Side-chain swaps in a minibinder for a GNAT acetyltransferase

The target is a GNAT family N-acetyltransferase from Dasania.

Target sequence: MKIQLARIDQSDLVAQGVYDLLSELFPAEAANYPLAKLQKAAFQGLRPDGGLWSLLAFNEQEQMVGMLNLSRCVAIYAGGEFGEITEMYVRPDYRSQKIGEQLIARAKRFAQEKAWPVLEVGAPDVPRCQRTVDFYQANGFAMVGPRLELSL

Starting minibinder: SEEVIKKLIEVLMKLLELLKEYLKTGDKKSEEFMKKFKKVRKEAEKVLAEAQKEFAKDPDNDILMYLMIFVYKLIYFFSQ

Here is the predicted structure of the unmutated complex.
């Protein structure tokens, strides 16, 4: 399994990974996340200084089978810059191969190279997504509190 | 953004000329070819930086985005 940082010209692959994740989690909401709109967001984020990085996992046939996206965050309490995982997706037929753990390990190395003091991820709806929380906790993440959202 | 799109097209045409040369010879590693590519790459990177600033102001410009992607892909190809 080969894990690499996405190039900006691979924004289509990043967008596809996000689309696949959203389609699995929210199949009734597909019209809200058209692939072209996701690609524009990926391309903008992957720019130099765009503040977004995507780790792509490829099988031996050079097909993308996994993705983990990182966002640069800035907060005074963190001493400046830190990182957040914004999306993580592994194709269903590859979920028994520890690709998620490999993506996390690569993200930790990336965060260390950036000298980020922490790497955060939002806790999803706990009753429905306890397995996702358990996965992150098994990989060294700790609960630091709930996340609240205001729709505008 | 019409001005930046025209610059991207100009650079893309130069990269396509390099691609035509490569398709004839099968060789992108010769000293002569690499010298031509280095010159075009420098021009392309300057135009891409300008295009990125324009795209940040108008991120709905699909033409600008796809032209930049094509230029990035050709630069990557010739850099291998």
């Amino acid at each position: 399994m080969k894990i690499q940082l996405a190039r900006i010209d691979q924004s289509d692959l990043v967008a596809q990974g996000v689309y696949d994740l959203l389609s699995e989690l929210f199949p009734a909401e597909a019209a809200n996340y058209p692939l072209a709109k996701l690609q524009k967001a990926a391309f903008q984020g992957l720019r130099p200084d765009g503040g977004l990085w995507s780790l792509l996992a490829f099988n031996e046939q050079e097909q993308m089978v996994g993705m983990l996206n990182l966002s640069r965050c800035v907060a005074i309490y963190a001493g400046g810059e830190f990182g957040e995982i914004t999306e993580m997706y592994v194709r269903p037929d590859y979920r028994s191969q520890k690709i998620g753990e490999q993506l996390i390990a690569r993200a930790k190395r990336f965060a260390q190279e950036k000298a980020w003091p922490v790497l955060e991820v939002g806790a999803p709806d706990v009753p429905r997504c306890q397995r996702t929380v358990d996965f992150y906790q098994a990989n060294g993440f700790a609960m630091v509190g709930p996340r609240l959202e205001l729709s505008l | 953004s019409e001005e930046v799109i025209k610059k991207l097209i100009e650079v893309l045409m130069k990269l396509l000329e390099l691609l035509k040369e490569y398709l004839k010879t099968g060789d992108k590693k010769s000293e002569e070819f690499m010298k031509k590519f280095k010159k075009v790459r420098k021009e392309a990177e300057k135009v891409l930086a300008e295009a990125q600033k324009e795209f940040a102001k108008d991120p709905d410009n699909d033409i600008l985005m796809y032209l930049m992607i094509f230029v990035y892909k050709l630069i990557y190809f010739f850099s291998q």

Every structure here, and every gain, loss or tie, is computed rather than measured.

The first variant combines Q52T, A56Y and I69T, and it underperforms badly in silico. In the starting binder, Q52 rests against the target's R47, A56 grazes it, and I69 lies against the target's D9 and F43. The variant cannot be placed reliably. Threonine offers F43 less nonpolar surface than isoleucine, but any of the swaps could be responsible.

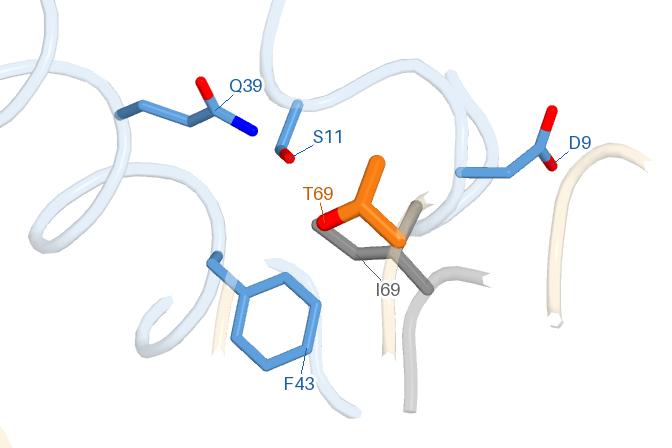
I69T near the target's D9, S11, Q39 and F43, with the old side chain gray, the new one orange and target residues blue. These views use one predicted model apiece and draw its polar contacts as dashes; the text counts only contacts that most of the models share.

With K73M, predicted affinity falls. The binder's K73 forms a salt bridge with the target's D9 and hydrogen bonds to its backbone. Methionine has similar reach but no charged amine, which may be why the binding pose becomes uncertain.

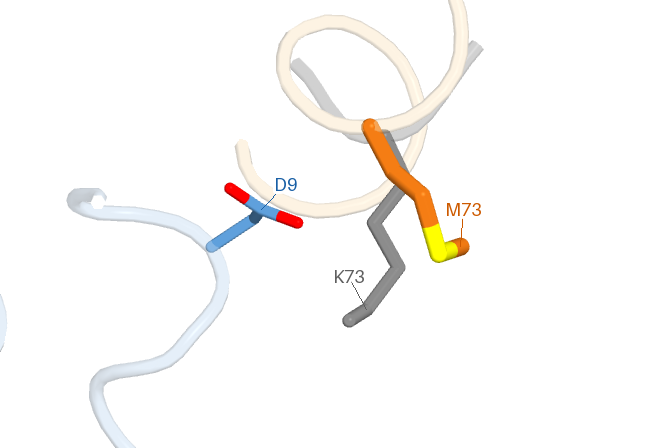
K73M beside the target's D9.

Together, Q52M, A56L and M65Y come out ahead in the prediction. M52 keeps the contact with the target's R47 and adds F43, while L56 lies against Q44 and R47, where alanine hardly reached. Y65 covers the target's Q39, K40 and F43 as methionine did, and the binder's F55 gains K40. Fuller nonpolar packing probably helps, though no single swap can be credited. This becomes the parent sequence.

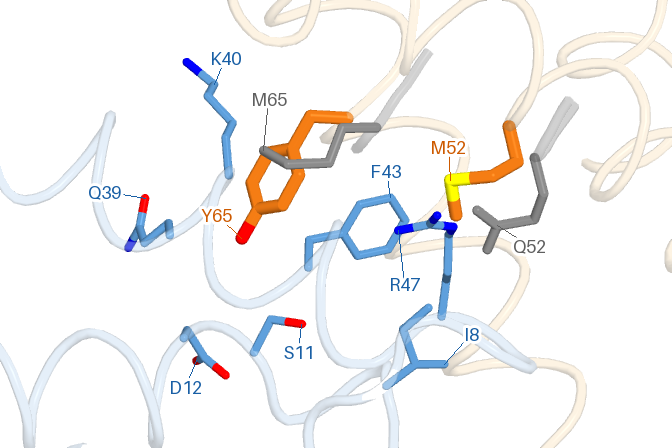
M65Y and Q52M among target residues including Q39, K40, F43 and R47.

Pairing L56Y with M68L is predicted to be very harmful. In the parent, L56 meets the target's Q44 and R47, and M68 touches its F43. The variant has no trustworthy pose. Tyrosine may be too bulky, or branched leucine may fit less well than flexible methionine.

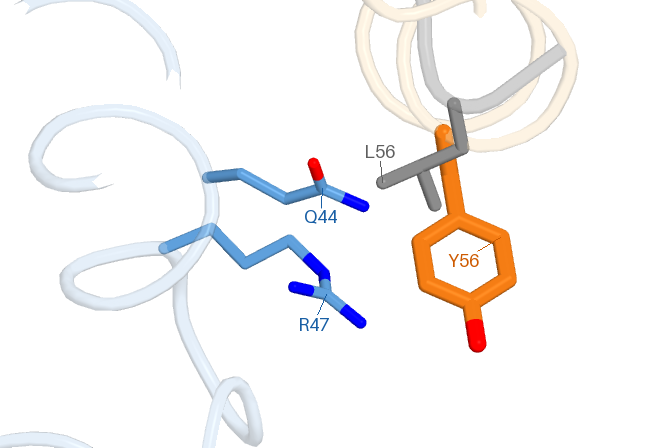
L56Y next to the target's Q44 and R47.

Predicted affinity is lower with D62P. The binder's D62, in helix 3, pairs with the target's positively charged K40. Proline makes no lasting contact with the target, so the lost salt bridge is the likely cost.

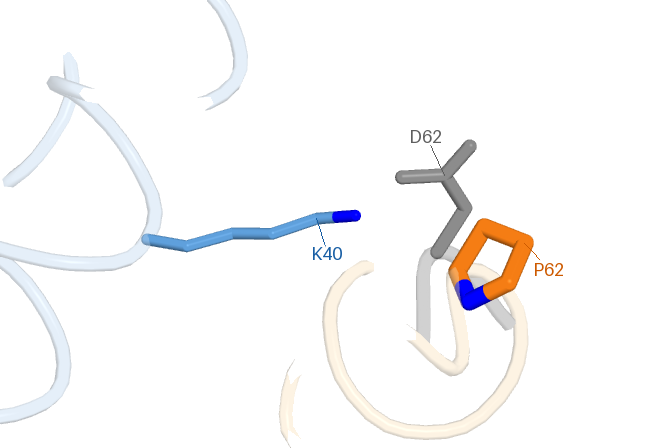
D62P beside the target's K40.

D62R, at the same position, comes out behind in the prediction. Arginine trades the salt bridge for a hydrogen bond to the target's Q39. The binder's P59 picks up K40, but Y65 loses it and L56 loses R47. Taken with the proline result, this suggests that the negative charge matters here.

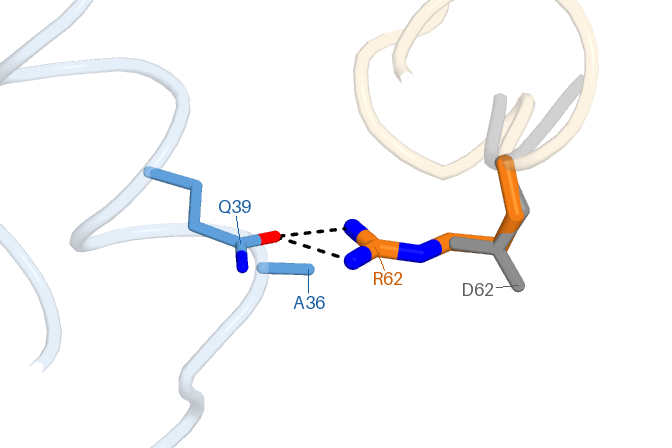
D62R near the target's A36 and Q39, with the old binder laid onto the new pose.

When F55L, L56R and Y66F are made together, predicted affinity falls sharply. The parent's F55 lies against the target's K40 and F43, L56 against Q44 and R47, and Y66 just brushes Q39. No dependable complex emerges. Losing an aromatic ring by F43 and putting a positive charge by R47 are both plausible causes.

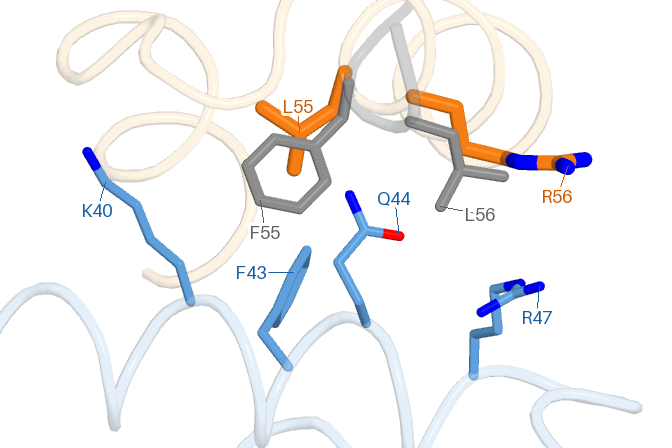
F55L and L56R with the target's K40, F43, Q44 and R47.

A variant with D60S, Y65Q and Y72W underperforms by a wide margin in silico. The binder's loop residue D60 only skims the target's K37 and K40, but its tyrosines are central: Y65 spans Q39, K40 and F43, and Y72 spans I8, D9 and F43. Removing one ring and enlarging the other may spoil the fit, though the pose is too uncertain to tell.

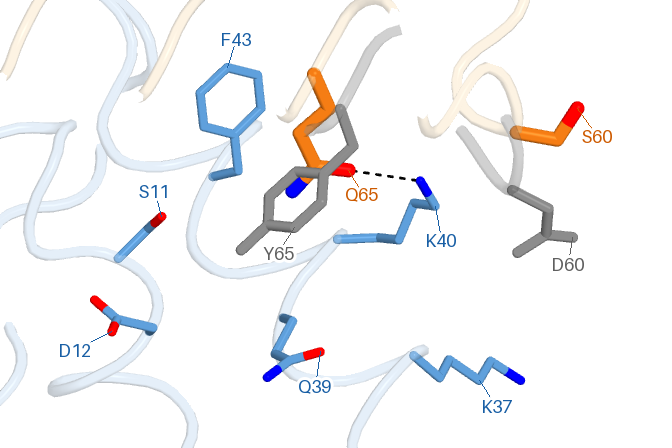
Y65Q and D60S near target residues including K37, Q39, K40 and F43.

I69L is predicted to be helpful. Leucine touches the target's D9 and F43 just as isoleucine did, but the binder's K73 gains a salt bridge with D12, and Y76 now reaches D9. Moving the side chain's branch one carbon outward may let helix 3 settle more snugly. The swap joins the parent sequence.

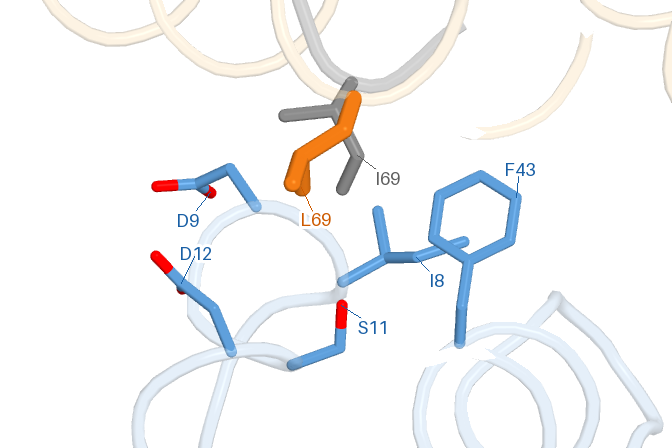
I69L among the target's I8, D9, S11, D12 and F43.

M52E lowers predicted affinity. Glutamate forms a salt bridge with the target's R47 but gives up methionine's contact with F43. The binder's L69 also leaves F43 and meets D12, while Y66 gains a hydrogen bond to Q39. The new polar contacts apparently do not repay the lost packing around the target's ring.

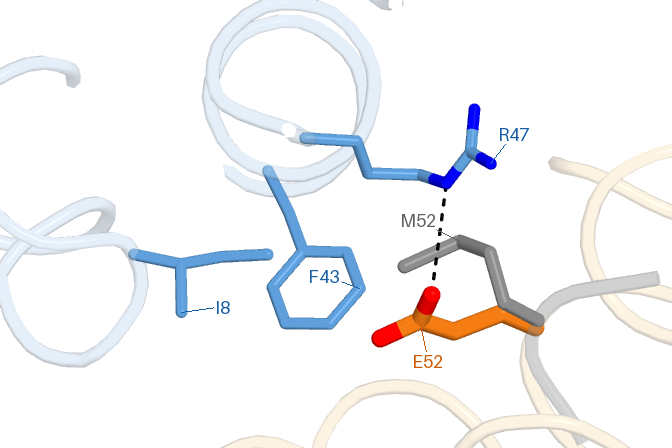
M52E with the target's I8, F43 and R47.

The L69V variant underperforms in silico. Valine still touches the target's F43 but no longer reaches D9, and the binder's Y76 loses D9 too, although Y65 gains a hydrogen bond to S11. Valine seems too short to span this site.

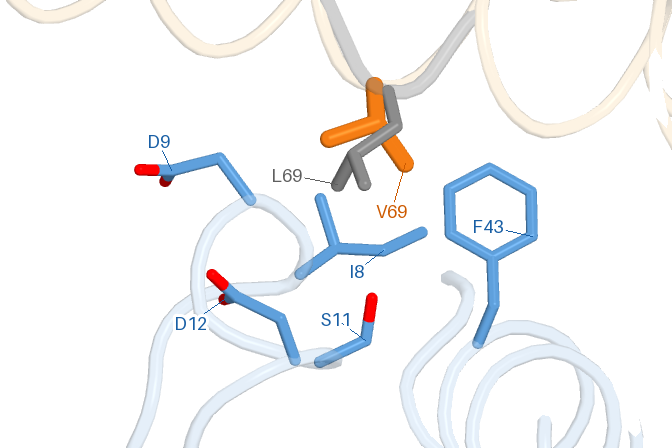
L69V among the target's I8, D9, S11, D12 and F43.

On its own, L56R is predicted to be harmful. Arginine stays against the target's R47 but loses leucine's contact with Q44, which the binder's F55 picks up. Two positive charges now sit close together, and their repulsion probably contributes.

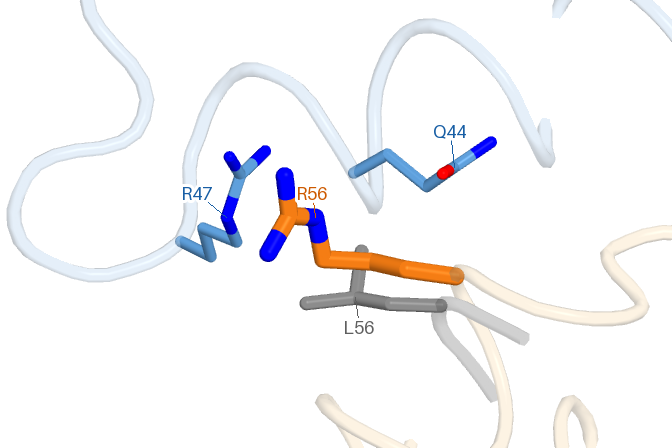
L56R next to the target's Q44 and R47.

With S30T and A51G, predicted affinity rises. Neither binder position, 30 in a loop or 51 in helix 2, holds a consistent contact with the target before or after, so the contacts do not explain the gain. Both swaps are carried forward.

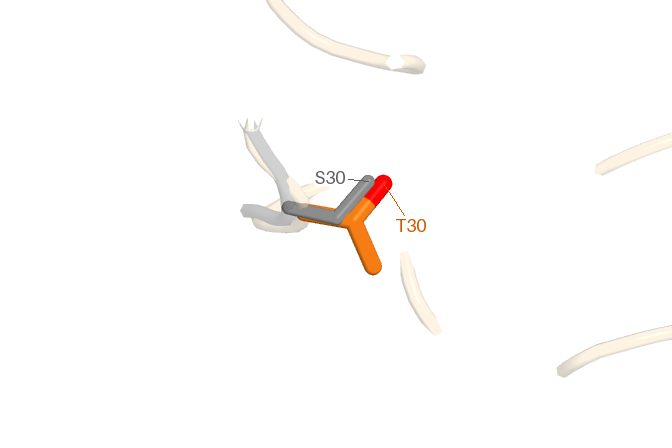
S30T, with no target residue close enough to draw.

The combination of Y65S, M68V and K73Y comes out far behind in the prediction. The parent's Y65 and M68 both touch the target's F43, while K73 bonds to the backbone of D9 and pairs with D12. The variant has no credible pose, perhaps because it shrinks two packing side chains and removes a charge at once.

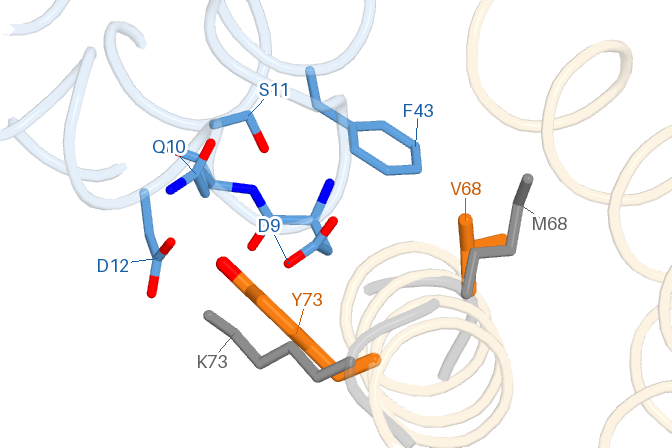
K73Y and M68V near target residues including D9, D12 and F43, with the variant laid onto the earlier design's pose.

A variant carrying L23E, D27N and F33I outperforms the parent in silico. None of these binder positions engages the target in either design. The binder's K73 gains some packing against the target's D9, but how the swaps help is unclear. All three enter the parent sequence.

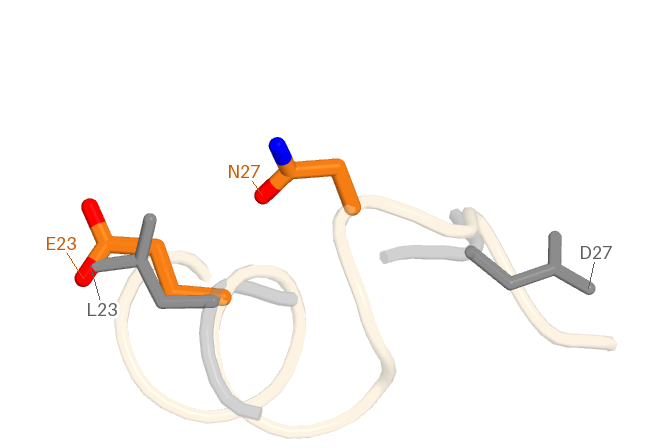
L23E and D27N, with no target residue near enough to draw.

For Y66H with L69F, predicted affinity is lower. H66 loses tyrosine's faint contact with the target's Q39. F69 keeps D9 and F43 and adds D12, while the binder's K73 loses its salt bridge to D12. The larger ring may crowd that pairing, though the histidine could share the blame.

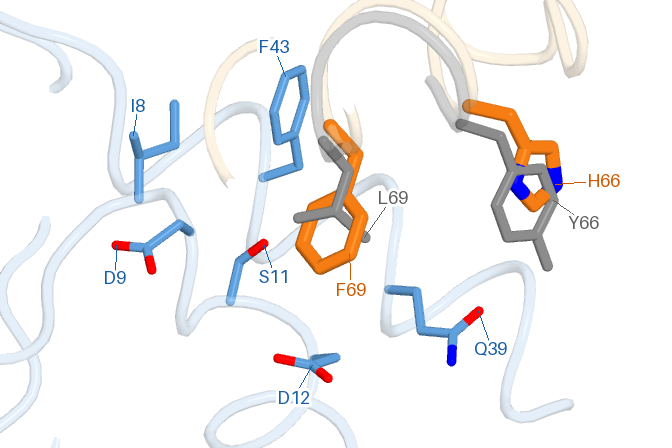
L69F and Y66H near target residues including D9, D12, Q39 and F43.

The best design overall carries L23E, D27N, S30T, F33I, A51G, Q52M, A56L, M65Y and I69L. Its interface is modelled with confidence, and its predicted affinity is far higher than the starting binder's.

Final minibinder: SEEVIKKLIEVLMKLLELLKEYEKTGNKKTEEIMKKFKKVRKEAEKVLAEGMKEFLKDPDNDILYYLMLFVYKLIYFFSQ

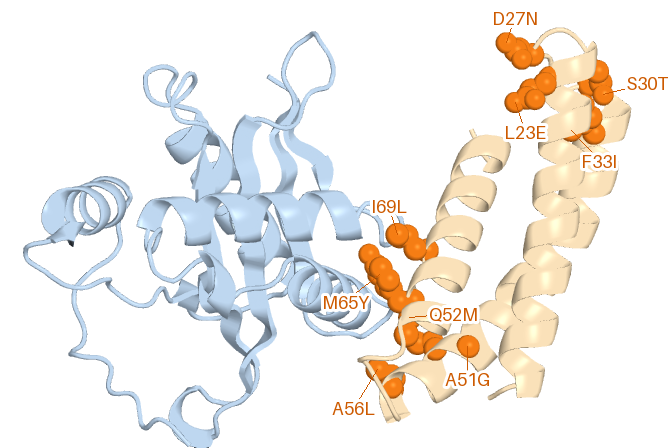
The final complex, with the target pale blue, the binder pale orange and side chains that differ from the start as orange spheres.

The predictions favor a binder that surrounds the target's F43 with nonpolar and aromatic side chains, here M52, F55, Y65, M68, L69 and Y72. Leucine is the best fit tried at binder position 69, ahead of isoleucine and valine. Near the target's R47, they prefer methionine to glutamate at binder position 52, and leucine to arginine at 56.

Around that patch, they favor complementary charges: an acid at binder position 62 for the target's K40, and a lysine at 73 for D12 and the backbone of D9. The binder's Y76 extends the modelled interface to the target's R7 and D9. The changes to avoid are removing those charges, placing a positive charge beside R47, and trading away packing on F43 for a salt bridge. Variants that alter several packing residues at once often fare worst, though their individual swaps mostly remain untested alone.